Scientist: The binder covers a patch of helix, strand and loop on a DUF4440 domain-containing protein from Nocardia.

The target sequence is MSASDSLDPVAEVEHVHALLSAWLGTDADQQVLEQFAATQHDSFSMVTLDGARVSQSELLSGLRRAKNSRPGLDIEIDDVELLLVEGSVTVVRFLERHHFDGKHTDRRSTAVLTTDGAPPRYRWRIIQETAVPTD

The starting nanobody is QVQLVETGGGLVQPGGSLRLSCTASGFTGKIYEATWYRQAPGKQRELVAVINTLFDAINYTDSVRGRFTISRDNTKNMVYLQMNSLKPEDTAVYYCNVGGLDSWGQGTQVTVSS

Computed backbone of the complex, before any changes:
Amino acid sequence: MSASDSLDPVAEVEHVHALLSAWLGTDADQQVLEQFAATQHDSFSMVTLDGARVSQSELLSGLRRAKNSRPGLDIEIDDVELLLVEGSVTVVRFLERHHFDGKHTDRRSTAVLTTDGAPPRYRWRIIQETAVPTD
Amino acid sequence: QVQLVETGGGLVQPGGSLRLSCTASGFTGKIYEATWYRQAPGKQRELVAVINTLFDAINYTDSVRGRFTISRDNTKNMVYLQMNSLKPEDTAVYYCNVGGLDSWGQGTQVTVSS
């Protein structure tokens, strides 16, 4: 059995976003940001809702300045789709619902994850976000 | 080549208000983060406020929360800091930054004195 048989992409997407909501939404311990950073591939990049290209170092620098900037933020993950598993590469798509101040905003994200290490774990390599219009 | 220019500083009495402006010329990307820092004499530069569209986040250092408001206008590449209820301890040179650049403008002096 391959080591990847024990990996759960739904759990990974939920875990990473729980770390993010804890950091942005509470006076979290610094270890929360360290755990989030450890999920990312060294060559991570993303394209944001505004079309900005953001590197790993830029994302982490911004997060350091954004601690508890959205008190009570809750990120709900839904509709996780496993689009591709080929070797060490996994492609997923999912809905992020960001609850804040009694309102929500939605985005649908496609992400590329890689598997490495011993024991194996996911590393987030690429994210592309698209806004989901609200009524 | 990005140039940052801060304006709007001046001398004001305690309790007064000032509005600082920052122009980022030569910036061709999308600004996802804008910050204000300040440096008082003999002290290190400290973060005052940040606005970040990656996380829909606005944050302030505790000493200015509720008194200062950061905002931006992407159509004009402008960043603002509205400073209300100014106190003598707010006296400093104020600097803006965008996107985490390693370059700085000359800053704008804010002096709060009776």

What does that surface offer?

Colleague: Hydrophobic side chains such as the target's L24, V54, L59 and L63, bordered by acidic D50 and E58 and basic R65, R70 and R107. Numbering is sequential along each chain, with no antibody scheme. All structures and binding outcomes here are model predictions, not assay measurements.

Scientist: What about F to Y at position 55 with D to K at 56, both in CDR2? F55 lies against the target's L24, L59, G62, L63 and A66, while D56 forms salt bridges with its R70 and R107.

Colleague: Predicted affinity falls sharply, and the model cannot place the binder reliably. A hydroxyl among leucines and a positive charge beside arginines could each be responsible.

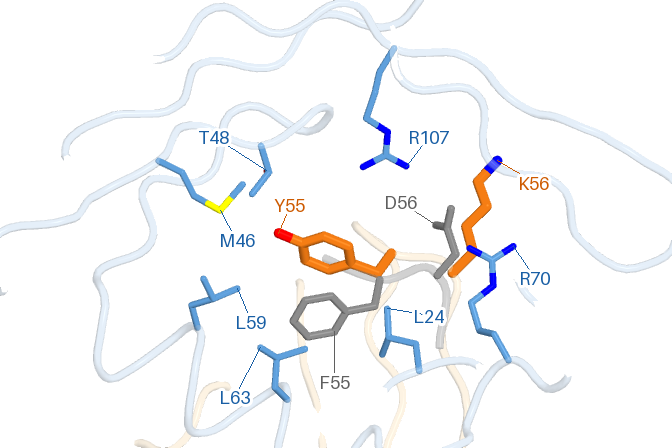
F to Y at 55 and D to K at 56, overlaid on the earlier pose near target L24, L59, R70 and R107, with old side chains gray, new ones orange and target residues blue. These views use one predicted model apiece and draw its polar contacts as dashes; the text follows the consensus of the predictions, so the two can differ.

Scientist: And Y to F at position 32, in CDR1, with L to V at 54? Y32 rests on the target's A52, V54 and E58, hydrogen bonding to E58. L54 touches the target's T48 and V54.

Colleague: This design is expected to be a stronger binder and becomes the running best. F32 keeps the packing without the hydrogen bond, and the new valine meets the target's M46 and T48. Trimming these side chains may improve the fit, but neither mutation can be credited alone.

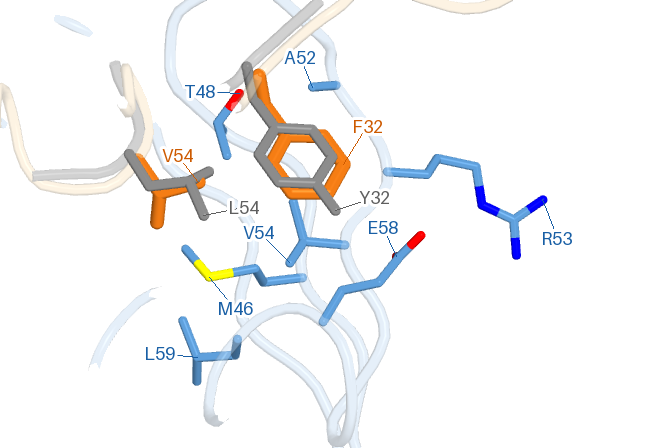
Y to F at 32 and L to V at 54, with target M46, T48, A52, V54 and E58.

Scientist: What does I to R at position 58 do? The isoleucine only grazes the target's S69.

Colleague: It is predicted to be harmless, with no gain, so I58 stays. Arginine also just brushes S69, probably too peripheral for its charge to matter.

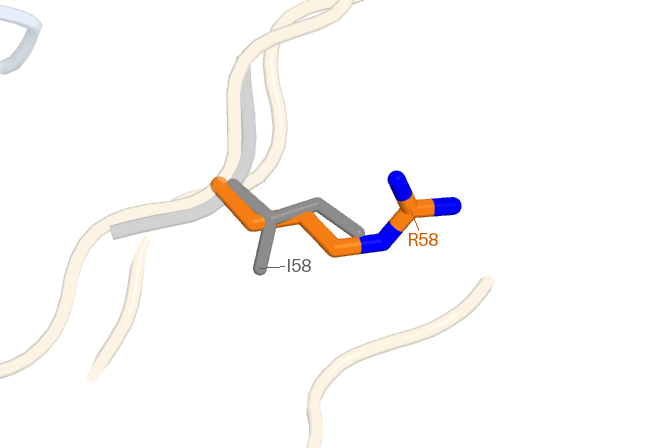
I to R at 58, with no target residue near enough to draw.

Scientist: Take F to D at position 55 with D to E at 56. The originals contact the target's leucines and its R70 and R107, respectively.

Colleague: The pair is predicted to be very harmful, with no dependable binding pose. Burying a carboxylate among leucines is a likely cost, though the longer acid at 56 may contribute.

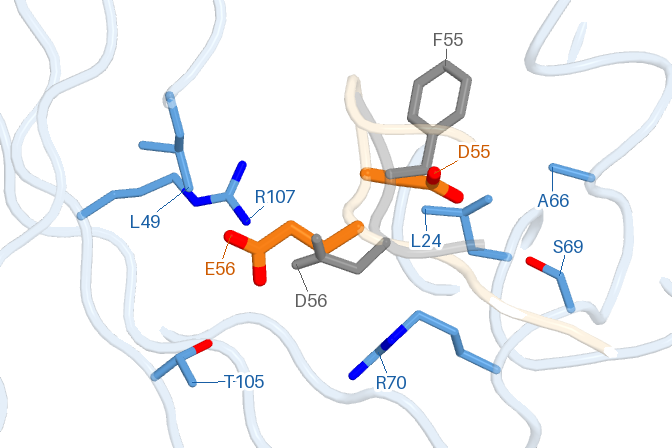
F to D at 55 and D to E at 56, with target L24, A66, R70 and R107.

Scientist: How about D to W at position 56 alone, replacing the partner of those two arginines?

Colleague: Predicted affinity falls. Tryptophan touches the target's L49 and its backbone hydrogen bonds to R70, but both salt bridges disappear. The added packing apparently cannot replace the charge pairing.

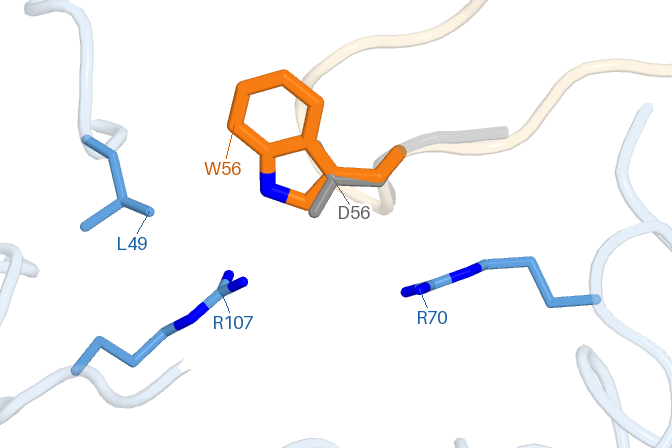
D to W at 56, with target L49, R70 and R107.

Scientist: And F to K at position 32, where the ring covers the target's A52, V54 and E58?

Colleague: That design is expected to be a much weaker binder. Lysine keeps those neighbors, forms a salt bridge with E58 and hydrogen bonds to the target's R53 backbone. However, binder K30 loses the target's A52, and binder L47 and V50 lose R65. A flexible chain may support the interface less well than a ring.

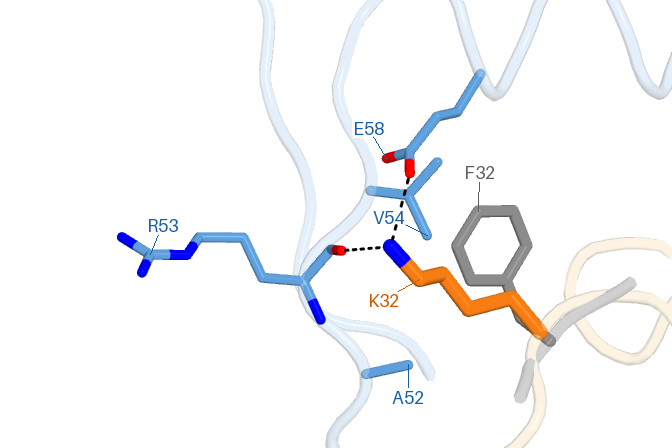
F to K at 32, with target A52, R53, V54 and E58.

Scientist: Consider F to L at position 55 with I to Y at 58. F55 sits among the target's leucines, and I58 skims its S69.

Colleague: Predicted affinity drops steeply, and the binder's placement is uncertain. Leucine may fill the space less well than phenylalanine, although the tyrosine could also interfere.

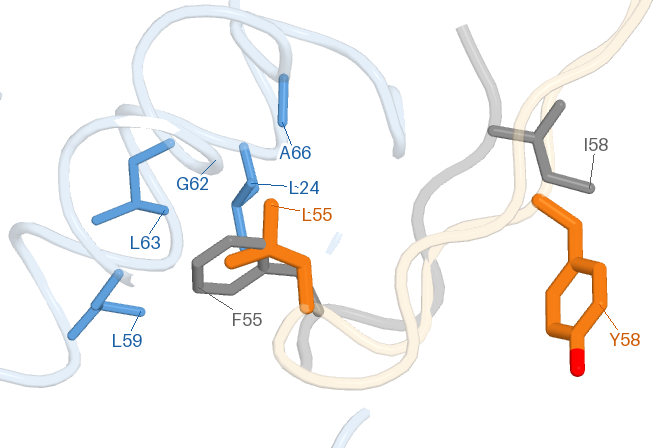
F to L at 55 and I to Y at 58, with target L24, L59, L63 and A66.

Scientist: What about A to L at position 57, which lightly touches the target's A66 and S69?

Colleague: It is predicted to be harmful. Leucine packs against both, but binder N59 loses its hydrogen bonds to the target's R65 and K67 backbone, and binder V50 loses R65. The bulk probably displaces neighboring contacts.

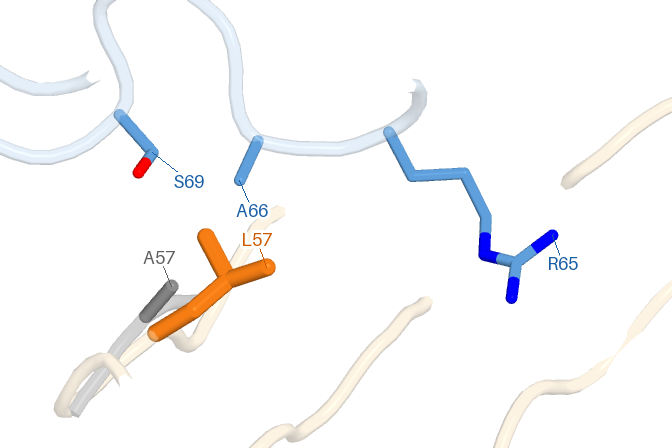
A to L at 57, with target R65, A66 and S69.

Scientist: And E to W at position 33? This CDR1 glutamate has a salt bridge to the target's R65.

Colleague: Predicted affinity falls a long way, and no trustworthy pose emerges. Tryptophan removes the complementary charge and adds a large ring, and either could disrupt the fit.

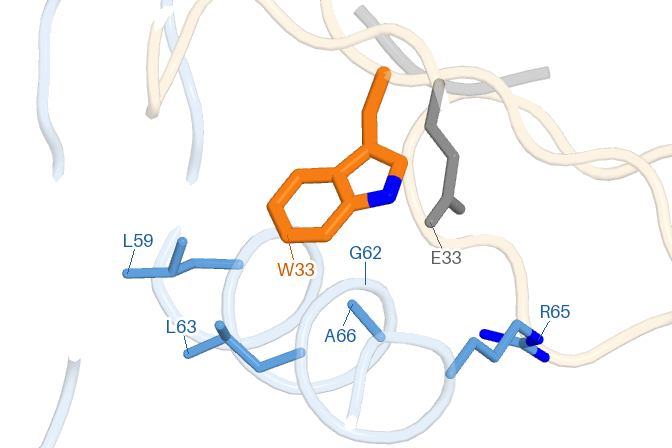
E to W at 33, with target G62, R65 and A66.

Scientist: Suppose we combine F to Y at position 32 with V to I at 54. The ring contacts the target's A52, V54 and E58, and the valine its M46 and T48.

Colleague: The design is expected to be a weaker binder. Tyrosine restores the E58 hydrogen bond, while isoleucine also reaches the target's V54 and L59 and makes a backbone hydrogen bond to R107. Yet binder F55 loses the target's G62. Crowding is possible, but the mutations' separate effects are unknown.

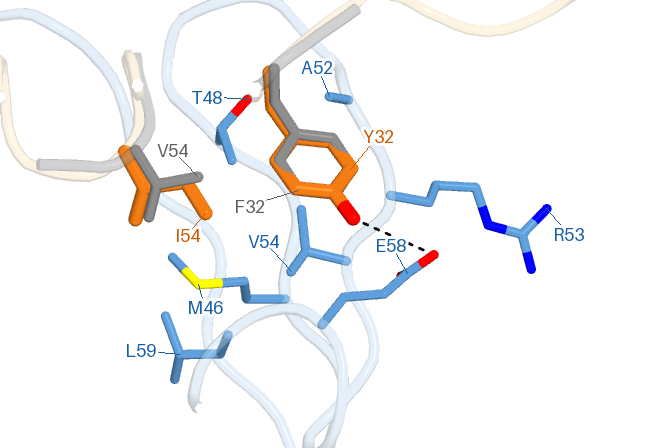
F to Y at 32 and V to I at 54, with target M46, V54, E58 and L59.

Scientist: What happens with G to N at position 29, a CDR1 residue with no lasting target contact?

Colleague: Predicted affinity rises, making this the running best. Asparagine lies against the target's R53 and hydrogen bonds to its backbone. This new hold on the strand probably outweighs the binder's V54 losing the target's T48.

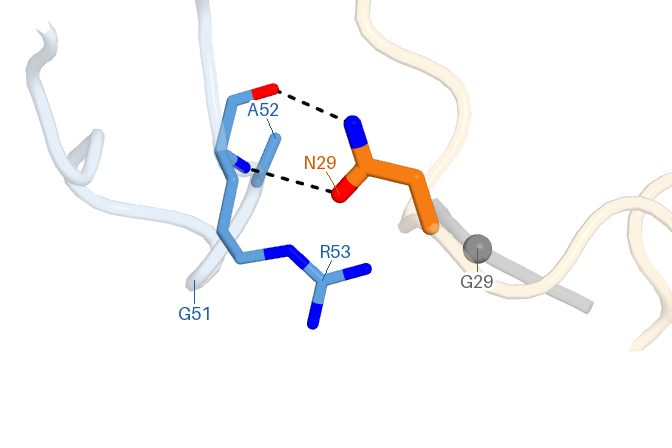
G to N at 29, with target G51, A52 and R53.

Scientist: And G to N at position 99, in CDR3? The glycine hardly reaches the target's E58.

Colleague: It is predicted to be helpful and joins the running best. Asparagine is just as marginal against E58. Elsewhere, binder D56 gains a backbone hydrogen bond to the target's R70, and binder K30 stops packing against D50. These contacts do not clearly explain the gain.

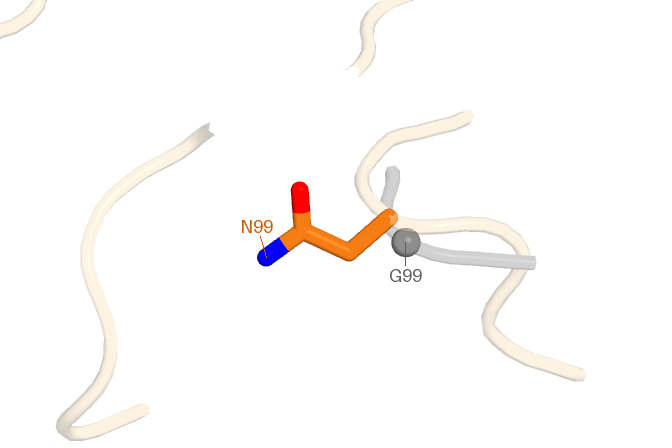
G to N at 99, with no target residue near enough to draw.

Scientist: How about N to T at position 52, a CDR2 residue in faint contact with the target's G62?

Colleague: This design is expected to be a far weaker binder. Threonine makes no consistent target contact, and binder D56 stops packing against the target's R70. Asparagine may help shape the loop carrying F55 and D56, which would explain its importance despite so little contact.

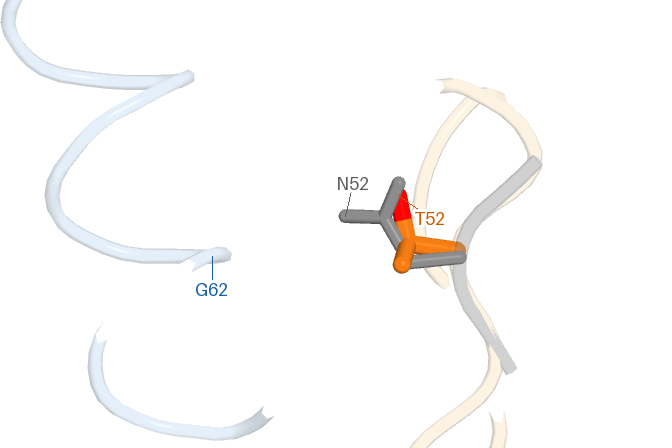
N to T at 52, with target G62.

Scientist: And T to E at position 53, which just brushes the target's D50?

Colleague: Predicted affinity is essentially unchanged, so T53 stays. Glutamate puts a like charge near D50, and binder D56 loses its R70 salt bridge. Meanwhile, binder K30 gains packing against the target's D50 and G51 and a hydrogen bond to D50's backbone. The effects may cancel.

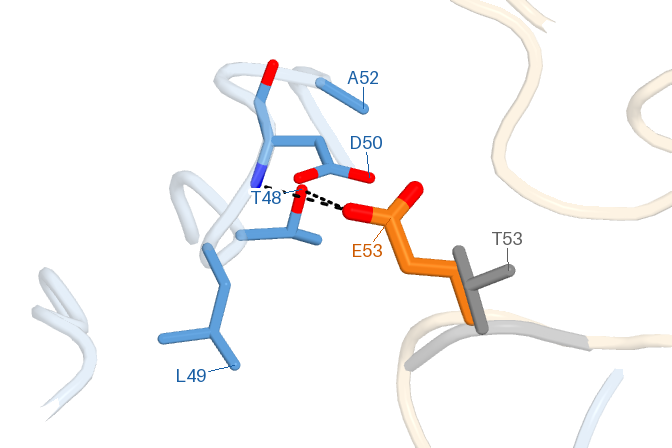
T to E at 53, with target T48, L49, D50 and A52.

Scientist: What about F to L at position 32, over the target's A52, V54 and E58?

Colleague: It is predicted to be strongly harmful. Leucine keeps only the target's V54, and binder N29 loses R53, although binder K30 bonds to D50's backbone and binder V54 regains T48. Hydrophobicity alone seems insufficient without the ring's breadth.

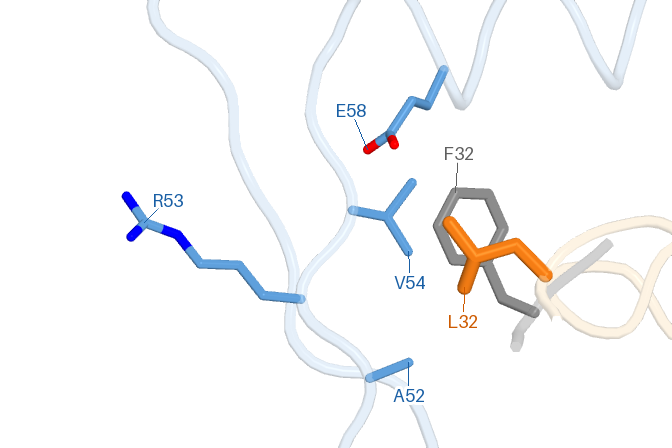
F to L at 32, with target A52, R53, V54 and E58.

Scientist: And F to R at position 32, replacing the ring on that same patch?

Colleague: Predicted affinity falls markedly. Arginine touches the target's A52 and V54 and forms a salt bridge with E58, and binder V54 regains T48. But binder N29 loses R53, and K30 loses A52. As with lysine, charge pairing seems a poor substitute for the ring.

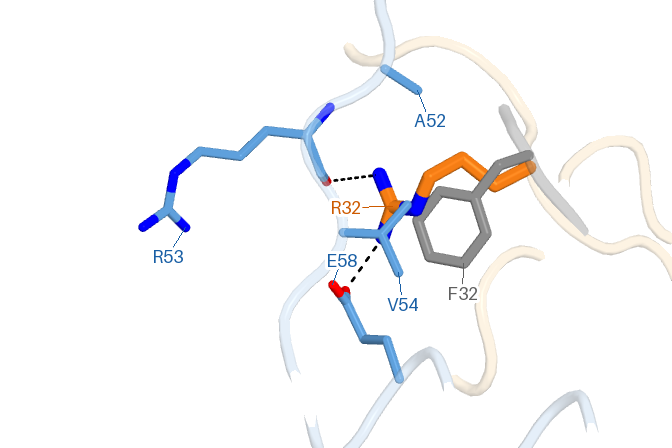
F to R at 32, with target A52, R53, V54 and E58.

Scientist: Which design is best overall?

Colleague: The one carrying G to N at 29, Y to F at 32, L to V at 54 and G to N at 99. It is expected to be a much stronger binder than the start, with a confidently modelled interface.

Its sequence is QVQLVETGGGLVQPGGSLRLSCTASGFTNKIFEATWYRQAPGKQRELVAVINTVFDAINYTDSVRGRFTISRDNTKNMVYLQMNSLKPEDTAVYYCNVNGLDSWGQGTQVTVSS

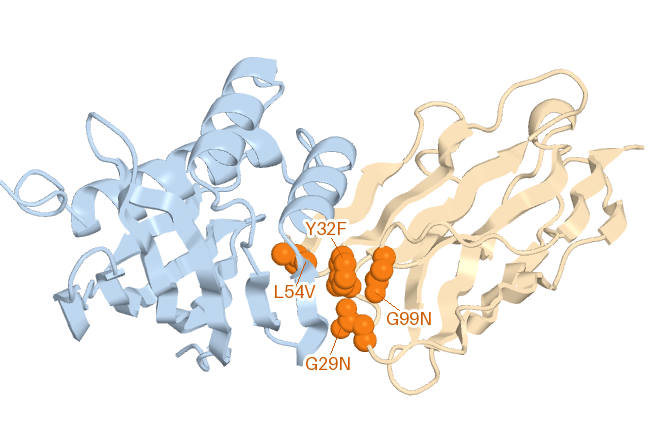
The whole final complex, with the target pale blue, the binder pale orange and side chains that differ from the start as orange spheres.

Scientist: So what does this target want from a binder?

Colleague: The predictions favor two aromatic anchors: F32 over the target's A52, V54 and E58, and F55 among its L20, L24, L59 and L63, though position 55 never changes alone. Around them, they favor acids facing arginines, with E33 at the target's R65 and D56 at its R70 and R107. Binder N29 and N59 supply hydrogen bonds to the target's backbone.

They also favor valine at 54 in combination with F32, a small residue at 57, and asparagine at 52 and 99, perhaps for indirect reasons. Positions 53 and 58 tolerate the charged replacements tried. They argue against leucine or basic residues at 32, tryptophan in place of either acid, and added bulk that wins local contacts while costing neighboring ones.